Client: The target is chorismate mutase: MFVRAVRGATTVENNDALEIIDETRNLLEEMIKKNEIKQDDVASVVFTVTKELNAAFPAVAARQIGWTDVALMCMSEIDVPGSLEKCIRVLIHINTEKKNSEIQNVYLKGAKILRPDLAAES

The starting binder is this nanobody, numbered sequentially along its chain: QLQLVESGGGLVQAGGSLRLSCTASGSIILVGWFRQGPGKEREFVASIFWRADSTYYVDSVKGRFTISRDNAKNTLYLQMNSLKSEDTAVYYCAALTSINSPRWDHWGKGTRVTVSS

Consultant: Every structure and change in binding here comes from prediction, not measurement.

Client: The first trial puts histidine in place of the binder's Ser54, which hydrogen-bonds to target Gln64. What is the predicted consequence for engagement?

Consultant: Probably much weaker engagement. The binder can no longer be placed reliably, so I can only infer that a bulky ring fits poorly where the small hydroxyl sits.

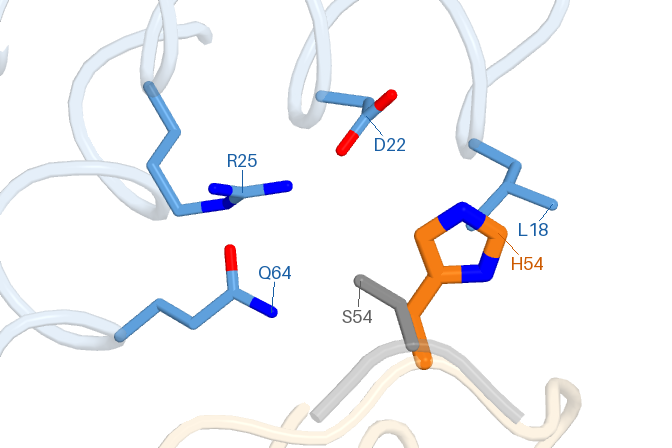
Histidine in place of Ser54, with the old side chain gray, the new one orange, and target Leu18, Asp22, Arg25 and Gln64 blue. Each close-up shows one of several predicted models, with close polar atoms joined by dashes; a bond that most other predictions lack is treated as absent in the text.

Client: Binder Ile29 has no consistent contact. Is leucine in its place predicted to bind more strongly?

Consultant: No, it appears comparable. Leu29 reaches target Val60 while binder Phe49 loses it, perhaps an even trade. The starting design stays.

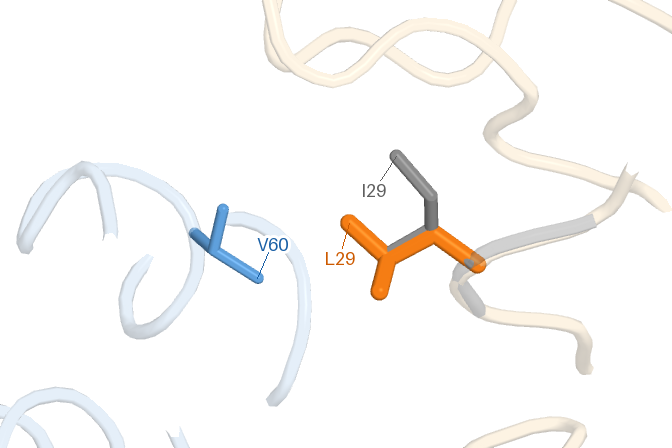
Leucine in place of Ile29, with target Val60.

Client: Next come aspartate in place of Arg103, which grazes target Arg63, and tyrosine in place of Trp104, which rests against it. The predicted consequence?

Consultant: Improvement. Asp103 forms a salt bridge with target Arg63, while Tyr104 hydrogen-bonds to that arginine's backbone and lies against it and target Thr68. Binder Leu96 gains target Val60 and binder Pro102 gains target Ala59, though binder Phe49 loses Val60. Turning a like charge into an opposite one plausibly helps, but neither replacement can be credited alone. Both carry forward.

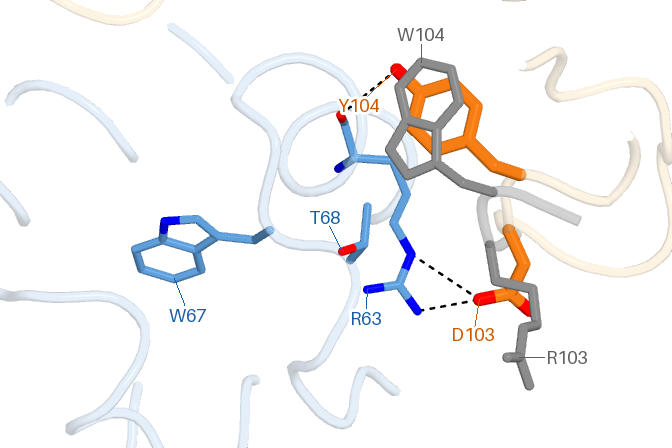
Aspartate in place of Arg103 and tyrosine in place of Trp104, with target Arg63, Trp67 and Thr68.

Client: Binder Leu96 now touches target Val60 and Arg63. Would isoleucine in its place be preferred over the best design so far?

Consultant: No, the leucine version is predicted to bind better. Ile96 has the same partners, so contacts don't explain it; branching nearer the backbone may fit less well.

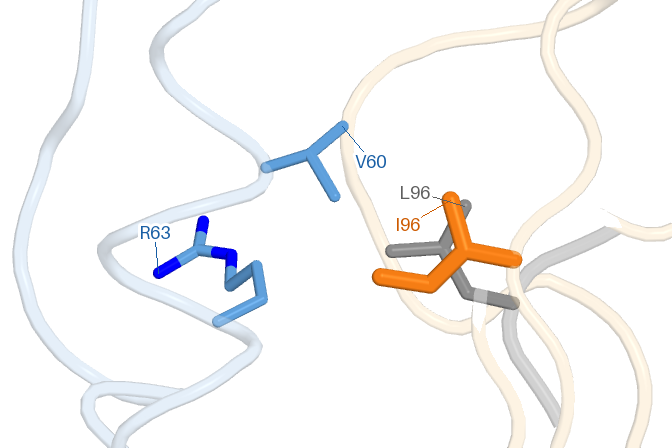
Isoleucine in place of Leu96, with target Val60 and Arg63.

Client: Binder Ala52 sits against target Leu18. Does glycine in its place bind more tightly?

Consultant: No, predicted binding is essentially unchanged. Gly52 only brushes Leu18, suggesting that the methyl group contributes little. Alanine stays.

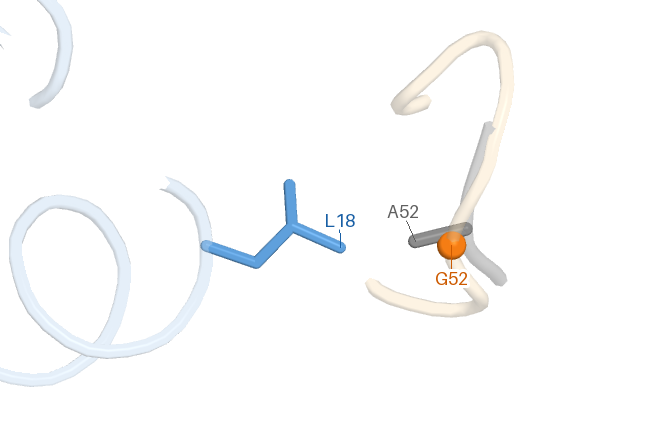
Glycine in place of Ala52, with target Leu18.

Client: Binder Pro102 touches target Phe57, Ala59 and Val60, and its backbone hydrogen-bonds to target Arg63. Predict the consequence of aspartate in its place.

Consultant: Probably no change in engagement. Asp102 keeps only the backbone bond, and binder Leu96 loses Val60. However, binder Ser101 picks up Ala59 and Val60, and binder Phe49 regains Val60, which may compensate. Proline stays.

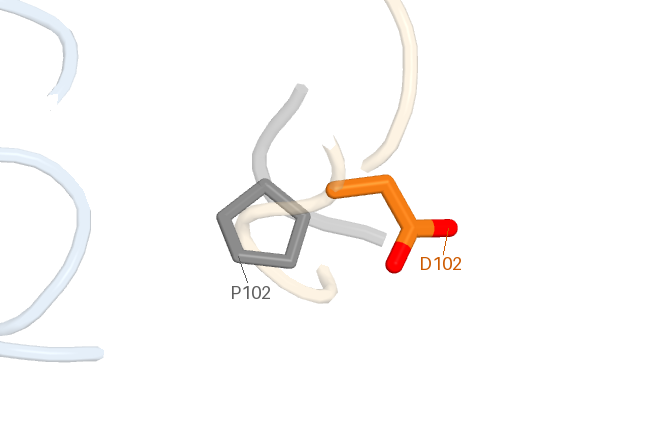
Aspartate in place of Pro102, with the old binder laid onto the new pose.

Client: Binder Ser47 hydrogen-bonds to the backbone of target Gln64. Is threonine in its place predicted to bind more strongly?

Consultant: No, it appears to bind more weakly. Thr47 keeps the bond and presses against Gln64, but binder Leu30 loses target Arg63. The added methyl may crowd a close fit.

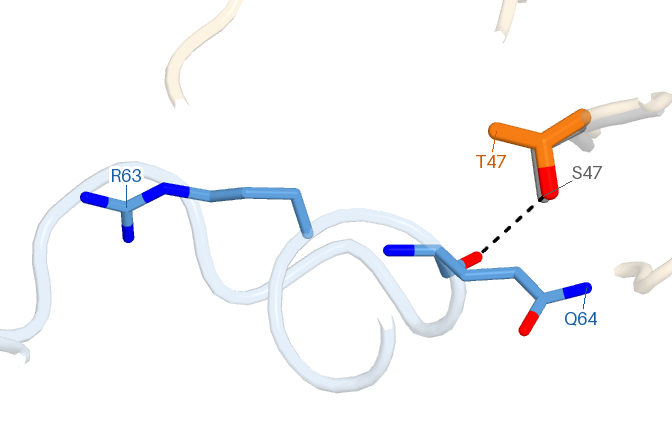
Threonine in place of Ser47, with target Arg63 and Gln64.

Client: Binder Leu30 lies against target Arg63 and Gln64. What is expected from isoleucine in its place?

Consultant: Decline, and a large one. Ile30 keeps Gln64 but trades Arg63 for target Val60. Binder Ser54 gains a hydrogen bond to target Arg25, and binder Ala52 leaves target Leu18. The different branching may shift how the binder sits.

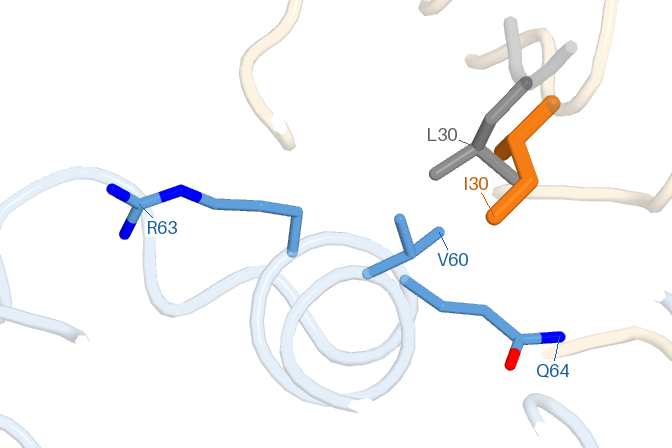
Isoleucine in place of Leu30, with target Val60, Arg63 and Gln64.

Client: Binder Tyr56 contacts target Arg25, Glu29 and Ile65. Would phenylalanine in its place be preferred?

Consultant: No; neither is predicted to bind better. Phe56 retains Glu29 and Ile65, so the hydroxyl and the Arg25 contact seem dispensable. Tyrosine stays.

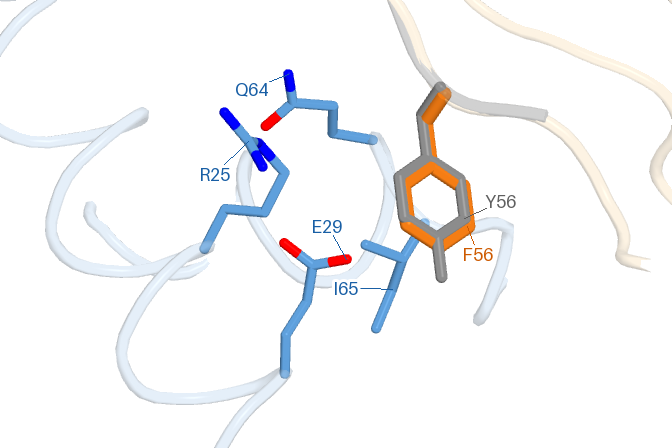
Phenylalanine in place of Tyr56, with target Arg25, Glu29, Gln64 and Ile65.

Client: Take isoleucine in place of Leu96 together with aspartate in place of Pro102. The old pair covers target Phe57, Ala59, Val60 and Arg63. Is binding tighter than in the best design so far?

Consultant: No; predicted binding is weaker. Ile96 touches only Arg63, and Asp102 keeps just its backbone bond to it. The likely cost is hydrophobic contact lost with nothing gained elsewhere.

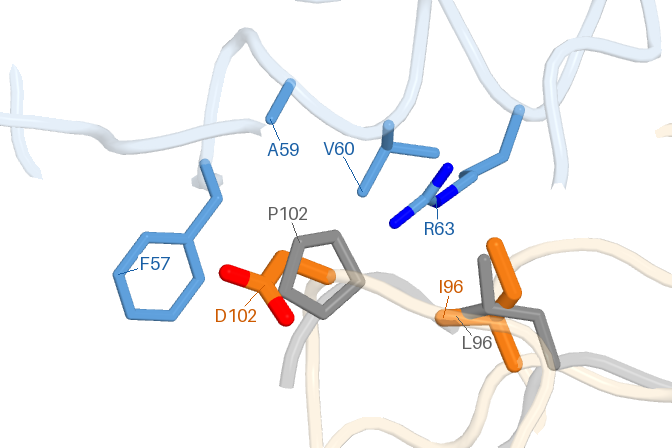
Isoleucine in place of Leu96 and aspartate in place of Pro102, with target Phe57, Ala59, Val60 and Arg63.

Client: Predict the consequence of methionine in place of Tyr56, which meets target Arg25, Glu29 and Ile65.

Consultant: Probably weaker engagement. Met56 touches target Glu29, Gln64 and Ile65. Since phenylalanine is tolerated, a flat, rigid ring seems to suit this surface better than a flexible chain.

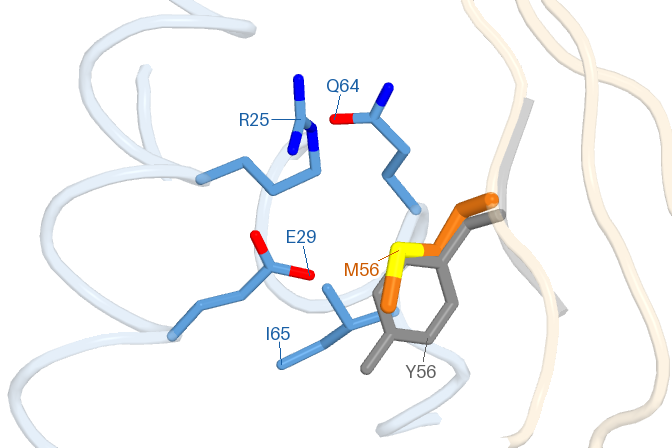
Methionine in place of Tyr56, with target Arg25, Glu29, Gln64 and Ile65.

Client: Now threonine goes in place of that same Tyr56, and alanine in place of Ser101, which skims target Phe57. Is stronger binding predicted?

Consultant: No, it appears weaker. Thr56 touches target Gln64 and Ile65 but misses Arg25 and Glu29, while Ala101 still only skims Phe57. I suspect the missing ring, though this trial doesn't separate the replacements.

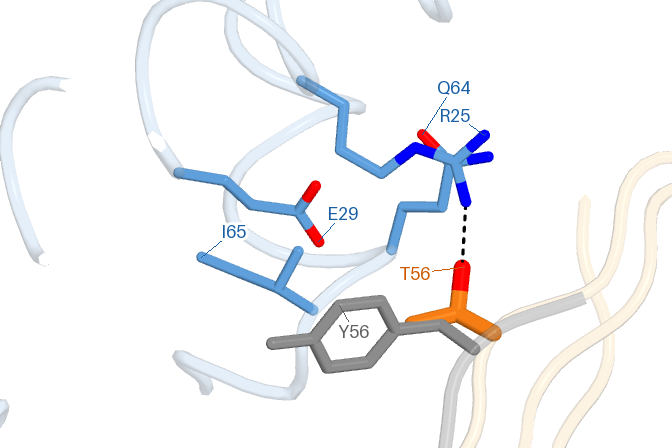
Threonine in place of Tyr56, with target Arg25, Glu29, Gln64 and Ile65.

Client: Consider glutamine in place of Leu96, which contacts target Val60 and Arg63, plus tryptophan in place of Asp103, that arginine's salt-bridge partner. A verdict on the prediction?

Consultant: Decline. It is steep, and no dependable bound arrangement emerges. Making a hydrophobic contact polar and exchanging the acid for a bulky ring could each be costly.

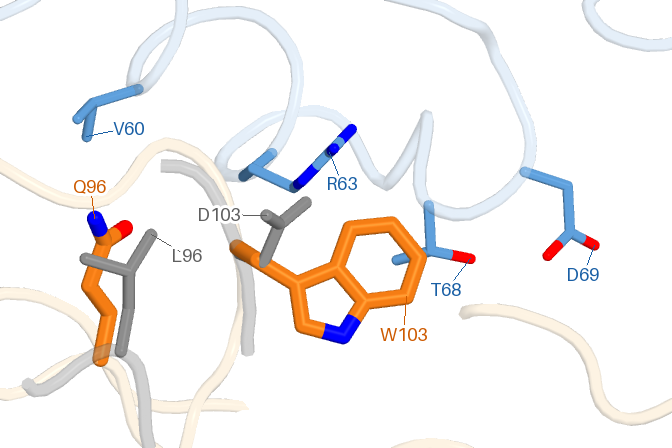
Glutamine in place of Leu96 and tryptophan in place of Asp103, with target Val60, Arg63, Thr68 and Asp69.

Client: Would glycine in place of Tyr56, the neighbor of target Arg25, Glu29 and Ile65, be preferred?

Consultant: No, the best design so far is predicted to bind far better. The variant's placement is too uncertain to assign contacts. Glycine removes the side chain and loosens the backbone, and either may matter.

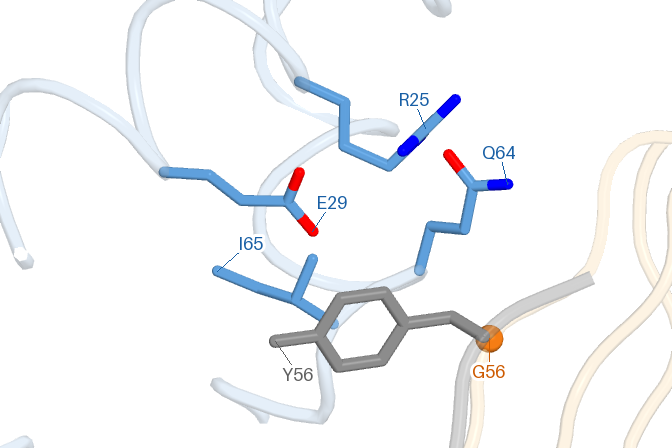
Glycine in place of Tyr56, with target Arg25, Glu29, Gln64 and Ile65.

Client: This trial has isoleucine in place of Leu30, which meets target Arg63 and Gln64, and threonine in place of Ser101, which hardly reaches target Phe57. Does it bind more tightly?

Consultant: No; modelled binding is weaker. Ile30 again trades Arg63 for target Val60, and Thr101 remains marginal at Phe57. The drop is smaller than with Ile30 alone, so threonine may soften it, though its contacts don't show how.

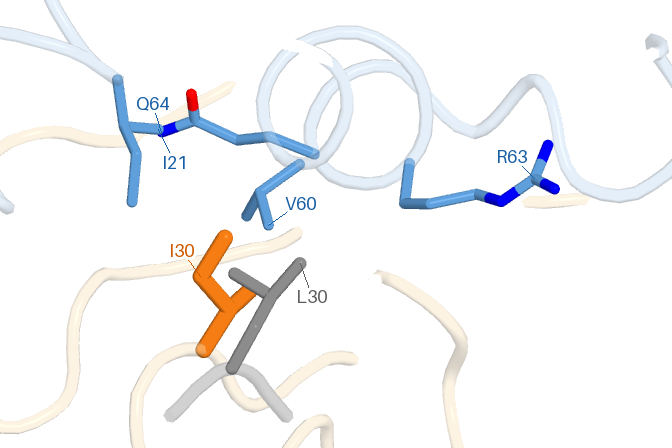
Isoleucine in place of Leu30, with target Ile21, Val60, Arg63 and Gln64.

Client: Binder Ile29 still lacks a stable contact. Predict the consequence of leucine in its place, now alongside Asp103 and Tyr104.

Consultant: Probably stronger engagement. Leu29 reaches both Ile21 and Val60 on the target, and binder Ser54 and the backbone of binder Thr55 gain hydrogen bonds to target Arg25. The binder's Leu30, Ala52 and Tyr56 lose the target's Arg63, Leu18 and Glu29, respectively. The replacements at 103 and 104 may seat the binder so that leucine can bridge the hydrophobic side chains. Leu29 carries forward.

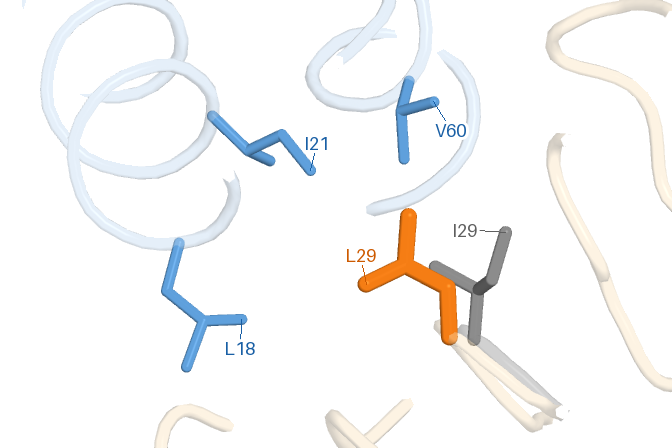
Leucine in place of Ile29, with target Leu18, Ile21 and Val60.

Client: Next are histidine in place of Arg51, which grazes target Leu18, and aspartate in place of Tyr104, which rests on target Arg63 and Thr68. Is stronger binding predicted?

Consultant: No, it appears far weaker. Neither new residue holds a contact. Binder Leu29 loses target Ile21 and the hydrogen bonds to target Arg25 vanish, although binder Leu30, Phe49 and Ala52 recover earlier contacts. Losing the tyrosine ring is a plausible cause, but histidine may contribute.

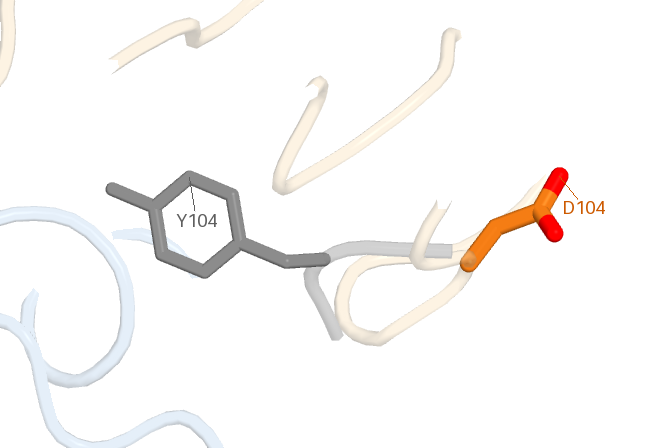
Aspartate in place of Tyr104, with the old binder laid onto the new pose.

Client: With Leu29 present, binder Pro102 still touches target Phe57, Ala59 and Val60 and bonds through its backbone to target Arg63. What is predicted for aspartate in its place?

Consultant: Decline. Asp102 keeps Phe57 and the backbone bond but loses Ala59 and Val60. The hydrogen bonds to target Arg25 go as binder Ser54 switches to target Asp22, while binder Leu30 and Tyr56 regain target Arg63 and Glu29. This time binder Ser101 doesn't cover the vacated patch, which may explain why a previously tolerated replacement now costs something.

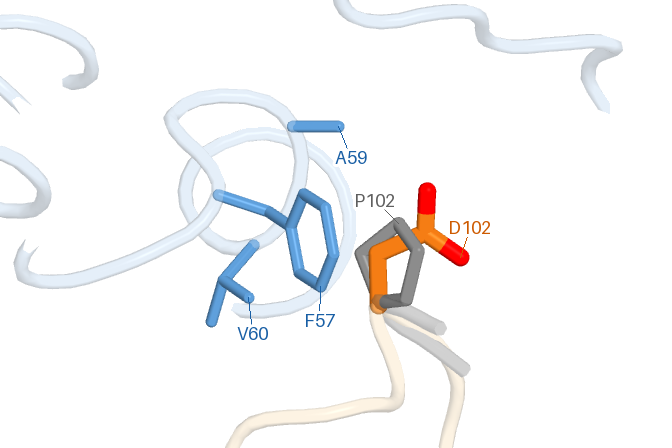
Aspartate in place of Pro102, with target Phe57, Ala59 and Val60.

Client: Which design is best overall?

Consultant: The one with leucine in place of Ile29, aspartate in place of Arg103 and tyrosine in place of Trp104. It is predicted to bind far better than the start, with moderate confidence in the modelled interface.

Its sequence is: QLQLVESGGGLVQAGGSLRLSCTASGSILLVGWFRQGPGKEREFVASIFWRADSTYYVDSVKGRFTISRDNAKNTLYLQMNSLKSEDTAVYYCAALTSINSPDYDHWGKGTRVTVSS

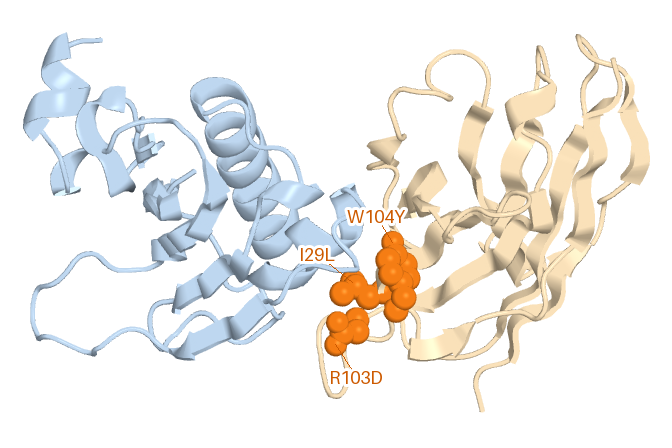
The final complex, with the target pale blue, the binder pale orange and the side chains that differ from the start as orange spheres.

Client: What does this target want from a binder?

Consultant: Around the target's Arg63, the predictions favor an acid at binder position 103 together with tyrosine at 104. Over the target's hydrophobic Ile21, Phe57, Ala59 and Val60, they favor nonpolar cover from the binder's Leu29, Leu96 and Pro102, although the value of Leu29 and Pro102 depends on the rest of the design.

At the target's Gln64, they favor leucine at binder position 30 and small, hydrogen-bonding serines at 47 and 54. Against the target's Ile65, position 56 does best with an aromatic ring, either tyrosine or phenylalanine. The binder's Phe34, Phe44 and Phe49 also line the interface, but no trial tests them.

The predictions disfavor isoleucine at 30 or 96, threonine at 47, histidine at 54 and loss of the ring at 56. Designs that give up Asp103 or Tyr104 also fare much worse, though each carries another replacement. Shape appears to matter alongside chemistry here, since merely moving a branch or adding a methyl can weaken predicted binding.